Substitutions in a minibinder against a DUF5666 domain-containing protein

The target is a DUF5666 domain-containing protein from Sphingomonadales, or possibly one domain of it.

Target sequence: MASEVLNGKTIGVRTAWLIPACLGLFGSSAALAQDREKELTAPPAIYTDLVACKSIADSGQRLACYDEKVAALETAQTSNEVVIADRKQVREARKGLFGLTLPRIRLFSGEGDEGDQITQITGTITKARTIRSGKWLITLEDGAVWQQTDVPRSTMRRPKAGDSIAIKRAALGSYLASVNDGRGFKVKRVVQ

Starting binder, 64 residues: GHHRRRERRERLRREFREFQELLYELLIIAYILMKRSGRVNQKTIEAMYRAALGALEAFERFLQ

Predicted complex (target, then binder):
């Protein structure tokens, strides 16, 4: 029997699947093809092998299974063989990408953005300054830079470091920012 | 005629949109990995975004 390492990178050839059953081997090729499709559409084996430990009746063997599979999962995660993220982490990533959109191709017309996407973020301003046109350039704690795109009003609150800002998606892919619940102004995310 | 041209354009729009969604999902994963390594900043976000734009441009050429 081939020895095995249970993290998925170095699992040796398993002869148990290929043990010469005395007969009926035409199904082997079809079974392997179906197993490959299931690998793409199901949770990875590193996860399902760990969960399978719970079915072991002997408590000593079950504990040994858990210890081994947890170690394999930890190794796979730290080496980036798997990526583990929950919905909170995905949501934080979406906030970090807020305001960055991919351009539509020239073949589209009238097709809008759709999404179960983040429609608003809040943040804290770390730097705010005017550019030559009198429009504001605002940096948030996460490093994102936003630039005012409409005409500054003389009654507009002047953003400063420490202020709270809310930025929300508006019509046609535009964004509206409000500092300390003040009057909104149009912004775009700056990418150089 | 017209029906086949309209159907082809609709198919191309769908394929492009699916590729854009894939690129955005890849950006999310890349963001998480970079955040875990402490490498998320304006410079790295710009690089990730430009790579996605380049891939989109290449895919547009593929569709032509």
């Amino acid at each position: 029997m081939a020895s095995e390492v249970l993290n998925g990178k170095t699992i040796g050839v398993r002869t148990a699947w290929l043990i010469p059953a005395c007969l009926g081997l035409f199904g082997s090729s079809a079974a392997l093809a179906q197993d490959r499709e299931k690998e793409l559409t199901a949770p990875p084996a590193i996860y399902t092998d760990l969960v399978a430990c719970k079915s072991i009746a002997d408590s000593g063997q079950r504990l040994a299974c858990y210890d081994e599979k947890v170690a394999a999962l930890e190794t796979a995660q730290t080496s980036n063989e798997v990526v583990i993220a929950d919905r909170k982490q995905v949501r934080e990533a979406r906030k970090g990408l807020f305001g960055l959109t991919l351009p539509r191709i020239r073949l589209f017309s009238g097709e809008g953005d759709e999404g179960d996407q983040i429609t608003q973020i809040t943040g804290t301003i770390t730097k705010a300054r005017t550019i030559r046109s009198g429009k504001w350039l605002i940096t948030l704690e996460d490093g994102a830079v936003w630039q005012q795109t409409d005409v500054p009003r003389s009654t507009m609150r002047r953003p400063k470091a420490g202020d709270s800002i809310a930025i929300k998606r508006a019509a046609l892919g535009s964004y509206l920012a409000s500092v300390n619940d003040g009057r909104g102004f149009k912004v775009k995310r700056v990418v150089q | 005629g017209h029906h086949r041209r309209r159907e082809r354009r609709e198919r191309l729009r769908r394929e492009f949109r699916e590729f854009q969604e894939l690129l955005y999902e890849l950006l999310i994963i890349a963001y998480i990995l970079m955040k875990r390594s402490g490498r998320v900043n304006q410079k790295t976000i710009e690089a990730m975004y430009r790579a996605a734009l380049g891939a989109l441009e290449a895919f547009e050429r593929f569709l032509q």

The site has two main parts. One runs from about V83 to F108 of the target, through a helical stretch around A93 and a loop at L100 to L102. The other lies around V191 at the target's C-terminus. Binder helix 1 follows the first part, while helix 2 reaches from the C-terminal region to the loop and beyond. Nothing here was measured experimentally: structures and binding effects alike are computational predictions.

Each candidate is made from the template, the best design so far, and compared with it.

1. R9->V leaves predicted binding unchanged. The arginine, on helix 1, only grazes target L107, and the valine only grazes F108. Elsewhere, binder E25 gains a salt bridge to target R94, while binder F16 loses its packing against target F108. Position 9 looks peripheral, and the starting design remains the template.

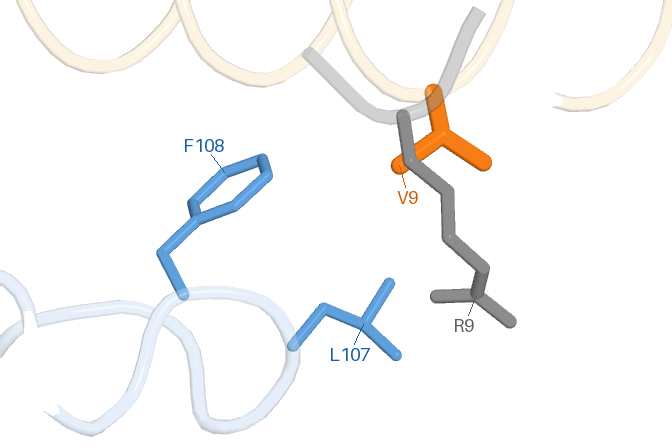
R9->V near target L107 and F108, with the old side chain in gray, the new one in orange and target residues in blue. Only one of the repeated predictions is pictured each time, with dashes for its possible hydrogen bonds; a bond that most other predictions lack is treated as absent in the text.

2. Y24->I ranks about the same and is not kept. The tyrosine on helix 1 brushes target R94, L97 and L100, and the isoleucine is just as loosely placed by R94 and L102. Binder F16 and L56 lose contact with target R104 and P103, respectively, at no evident cost.

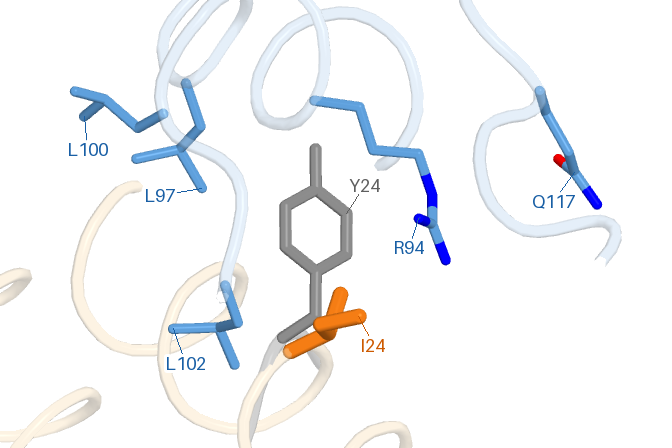
Y24->I with target R94, L97, L100 and L102.

3. Y31->M is predicted to impair binding. The tyrosine, on helix 1, lies against A93, G96 and L97 of the target helix, whereas the methionine candidate cannot be placed reliably. Alanine and glycine leave a shallow patch on a helix, which probably suits a flat ring better than a flexible chain.

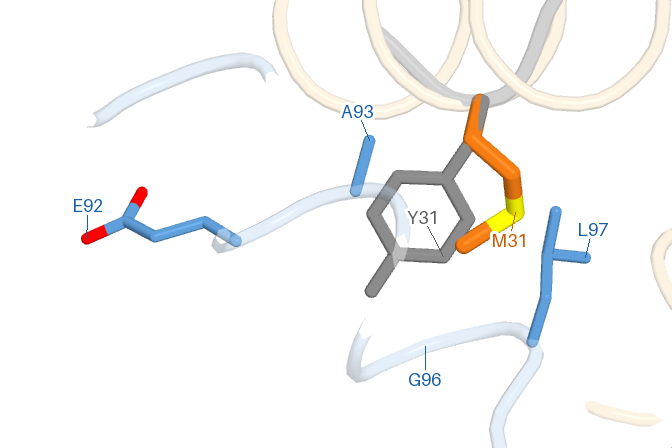
Y31->M beside target A93, G96 and L97.

4. Y31->Q, L56->R and E60->F together rank worse. Besides removing the ring, they put a charge where binder L56 on helix 2 meets target P103. They also remove binder E60, which rests on target I105 and forms a salt bridge with R106. The new binding mode is uncertain, and the cost cannot be divided among the three.

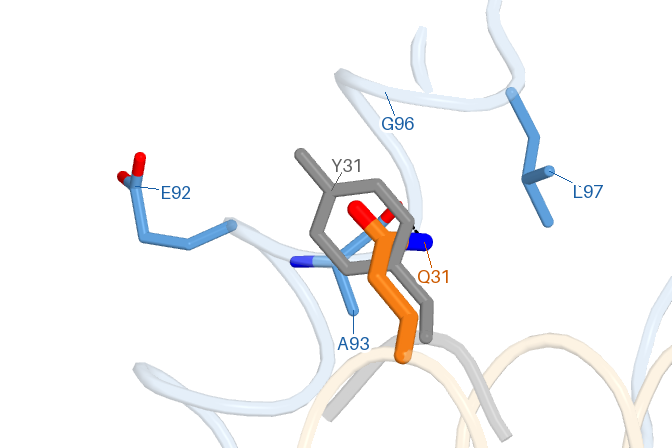
Y31->Q beside target E92, A93, G96 and L97.

5. I28->M, Y31->N and E46->D are computed to be strongly unfavorable. In the template, binder I28 sits against target V90 and R94, a turn from Y31, while E46 on helix 2 holds target V191 and Q192. Both parts of the interface are therefore altered at once, which may explain the size of the drop, though there is no dependable model of the new contacts.

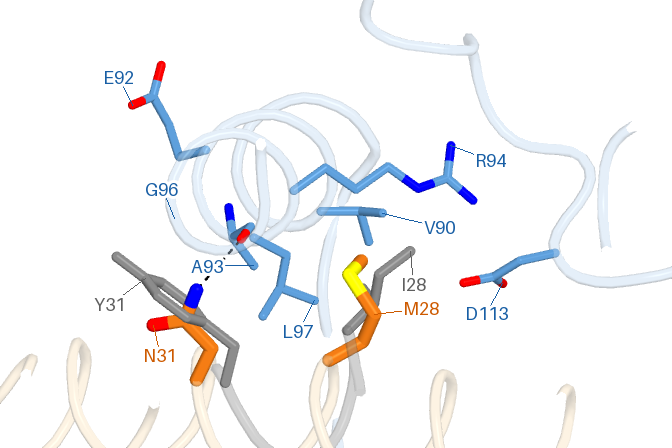
I28->M and Y31->N with target V90, A93, R94, G96 and L97.

6. With Q20->I, L27->W and Y31->M, predicted binding is greatly reduced. Isoleucine cannot reproduce the hydrogen bonds from binder Q20 to the backbone of target L102 and P103, and tryptophan adds bulk where L27 only skims target L97. No convincing arrangement emerges. Y31->M is already unfavorable alone, so the other two seem to add to the damage, in unknown shares.

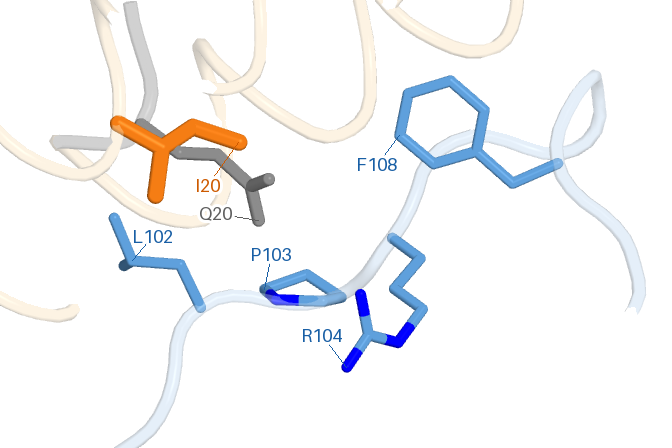
Q20->I, laid onto the earlier design's pose, near target L102, P103 and R104.

7. R13->L is computed to be neutral. The arginine on helix 1 leans on target F108, and leucine extends that contact to I105 and L107. A nonpolar side chain suits this hydrophobic patch, but the extra packing brings no predicted gain, so the template stands.

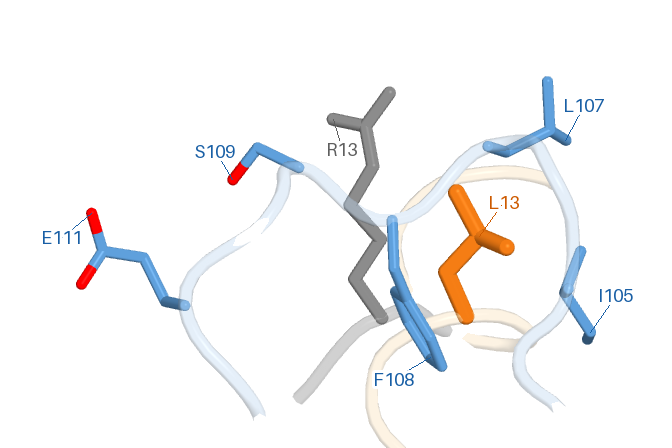
R13->L with target I105, L107 and F108.

8. E46->Q makes no appreciable difference to predicted binding and is set aside. Glutamine still lies against target Q192, but gives up the glutamate's hydrogen bond to that residue's backbone and its contact with V191. Neither that bond nor the negative charge appears essential.

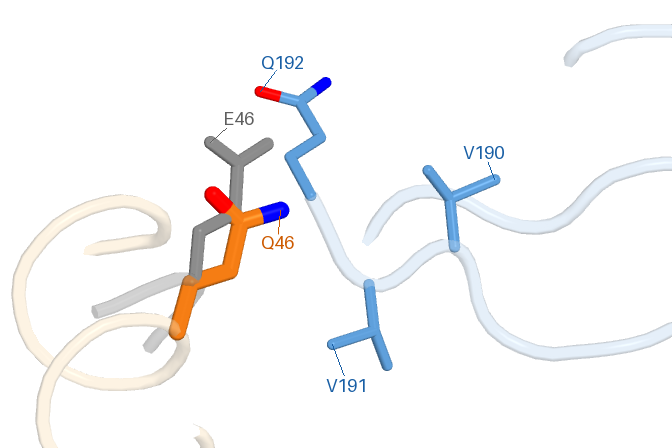
E46->Q beside target V190, V191 and Q192.

9. L23->F ranks worse. The leucine on helix 1 meets target L102, and with phenylalanine the binder no longer settles into a reliable position. Both side chains are hydrophobic, so the likely problem is the size or rigid shape of the ring.

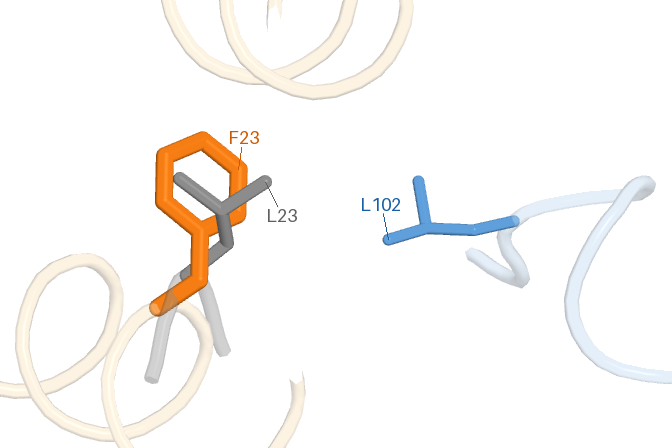
L23->F next to target L102.

10. E46->N is predicted to improve binding, and this candidate becomes the template. Asparagine keeps the contact with target V191 and releases Q192. A turn away, binder Q42 moves its hydrogen bond from the backbone of target V190 to that of D142 and settles against G143 and A144. Binder L23 and L56 lose their packing on target L102 and P103, respectively. Since glutamine was neutral, removing the charge seems insufficient, and the shorter amide may let helix 2 seat differently. Aspartate, equally short, was never tried alone.

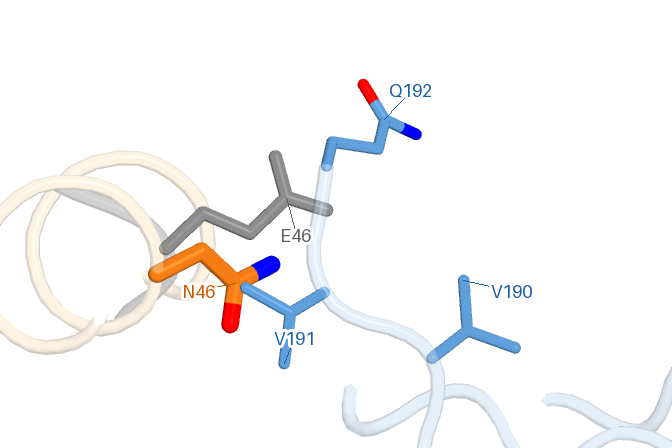
E46->N beside target V190, V191 and Q192.

11. R36->W is computed to be unfavorable. The arginine on helix 1 donates hydrogen bonds to target Q89 and the backbone of I84. Tryptophan replaces these with packing against V83 and I84, and binder L53 comes away from target L102. Nonpolar bulk is apparently a poor exchange for hydrogen bonding here.

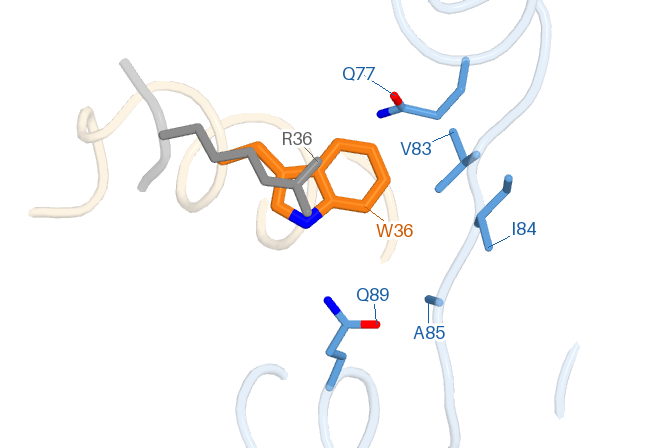
R36->W with target V83, I84 and Q89.

12. L56->Y reduces predicted binding. The leucine on helix 2 rests on target L102 in this template. Tyrosine instead meets P103 and hydrogen-bonds to the backbone of I105, while the binder shifts and its L23 regains target L102. These plausible contacts do not explain the decline, although accommodating the ring may worsen the overall fit.

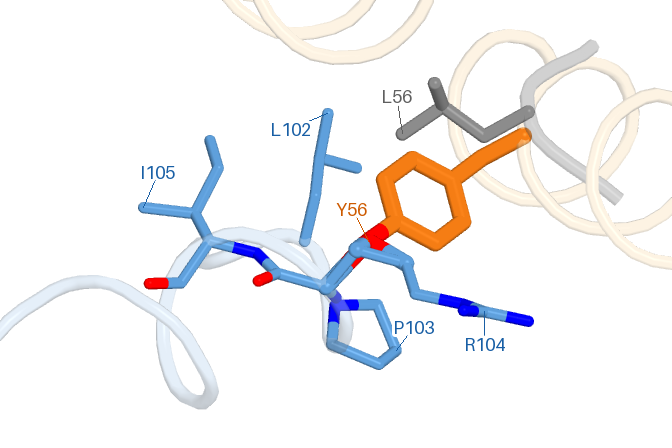
L56->Y with target L102, P103 and I105, the old binder laid onto the new pose.

13. R13->E, L33->Q and R36->Q together rank better, and all three enter the template. Along helix 1, E13 touches target I105 as well as F108, and Q33 keeps target V83 while adding N80. Q36 loses the bond to target Q89 but retains the one to the I84 backbone, which tryptophan lacked. Binder I32 also gains target A85, although binder R17 comes close to the similarly positive target R104. Glutamines seem to suit this partly polar stretch, but no single substitution can be credited.

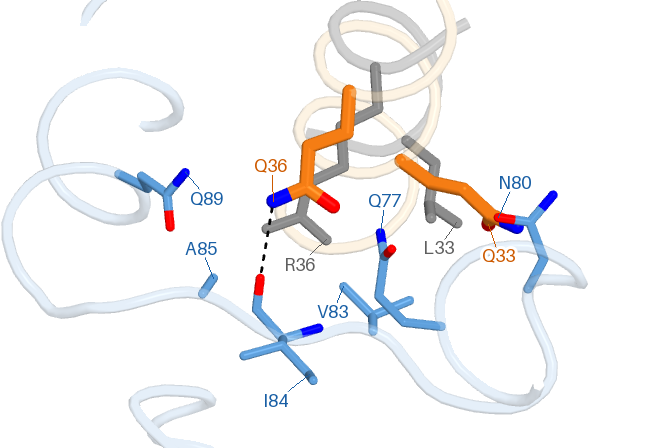
R36->Q and L33->Q with target N80, V83, I84, A85 and Q89.

14. Q20->S improves predicted binding and is carried forward. The glutamine on helix 1 lies against target L102 and bonds to its backbone, whereas serine makes only glancing contact with L102, P103 and R104. The benefit is probably indirect: binder F16 now reaches target P103, and binder R17 no longer sits close to target R104. A smaller side chain may give its neighbors room to settle.

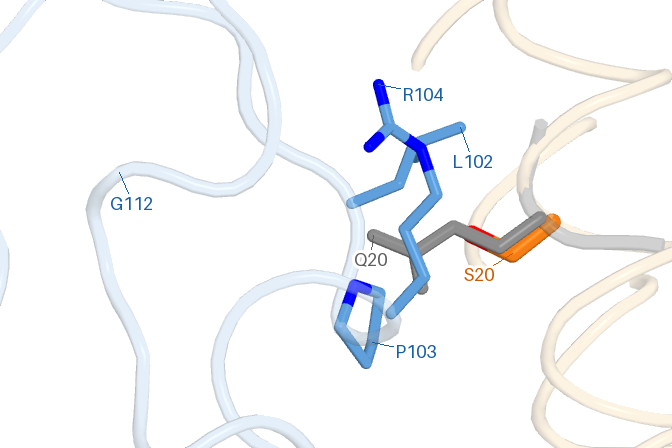
Q20->S near target L102, P103 and R104.

15. Y24->M is predicted to impair binding, so the tyrosine stays. In this template it packs against target L97. Methionine turns to L102 instead, and binder I28 picks up L97. Isoleucine may have been tolerated in candidate 2 because the ring was only loosely engaged there, though both the replacement and the template differ.

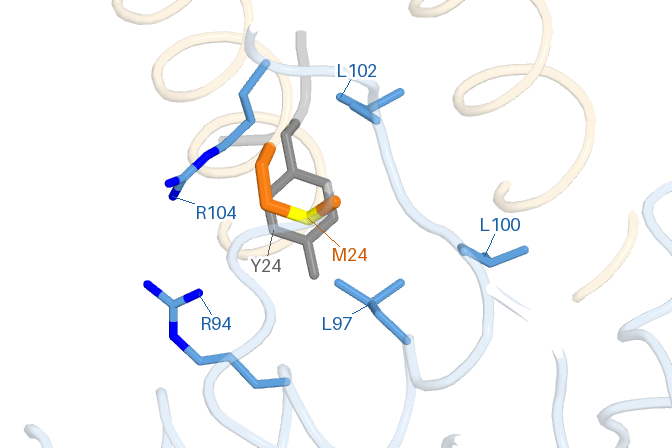
Y24->M with target R94, L97, L100 and L102.

The best design is candidate 14, which carries R13->E, Q20->S, L33->Q, R36->Q and E46->N. It ranks far better than the start, and its interface is predicted with confidence.

Final sequence: GHHRRRERRERLEREFREFSELLYELLIIAYIQMKQSGRVNQKTINAMYRAALGALEAFERFLQ

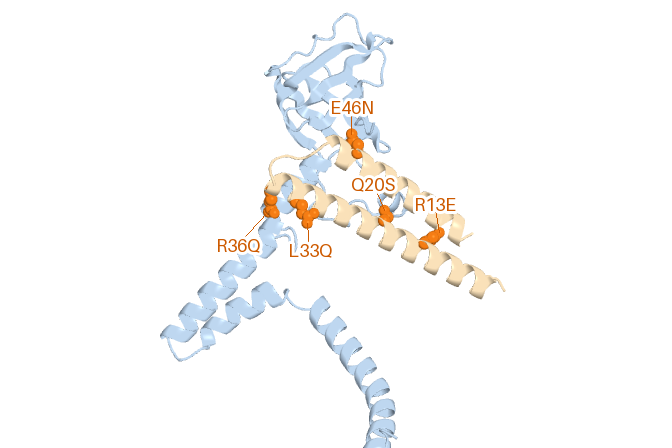
The final complex, with the target in pale blue, the binder in pale orange and side chains that differ from the start as orange spheres.

On binder helix 1, the predictions favor an aromatic and aliphatic face: Y24 on target L97, I28 on R94, Y31 across A93, G96 and L97, and I32 on A85, V90 and A93. Every candidate lacking Y31 ranks worse, although only methionine was tested alone. Beside this face they favor a small serine at position 20, with F16 reaching target P103. Glutamines at 33 and 36, favored as a set with E13, meet target V83 and the I84 backbone.

On helix 2, they favor a short neutral amide at 46 against target V191, with Q42 hydrogen-bonding to target R189 and the D142 backbone. Binder Y49, A52, L53 and L56 gather around target L102, and Y49 and R50 bond to the backbones of target T101 and V191, respectively. Of these last five positions only 56 was varied, so the roles of the others rest on modelled contacts alone.

The predictions argue against replacing Y24 or Y31 with methionine, and against putting large aromatics in place of L23, L56 or the hydrogen-bond donor at 36.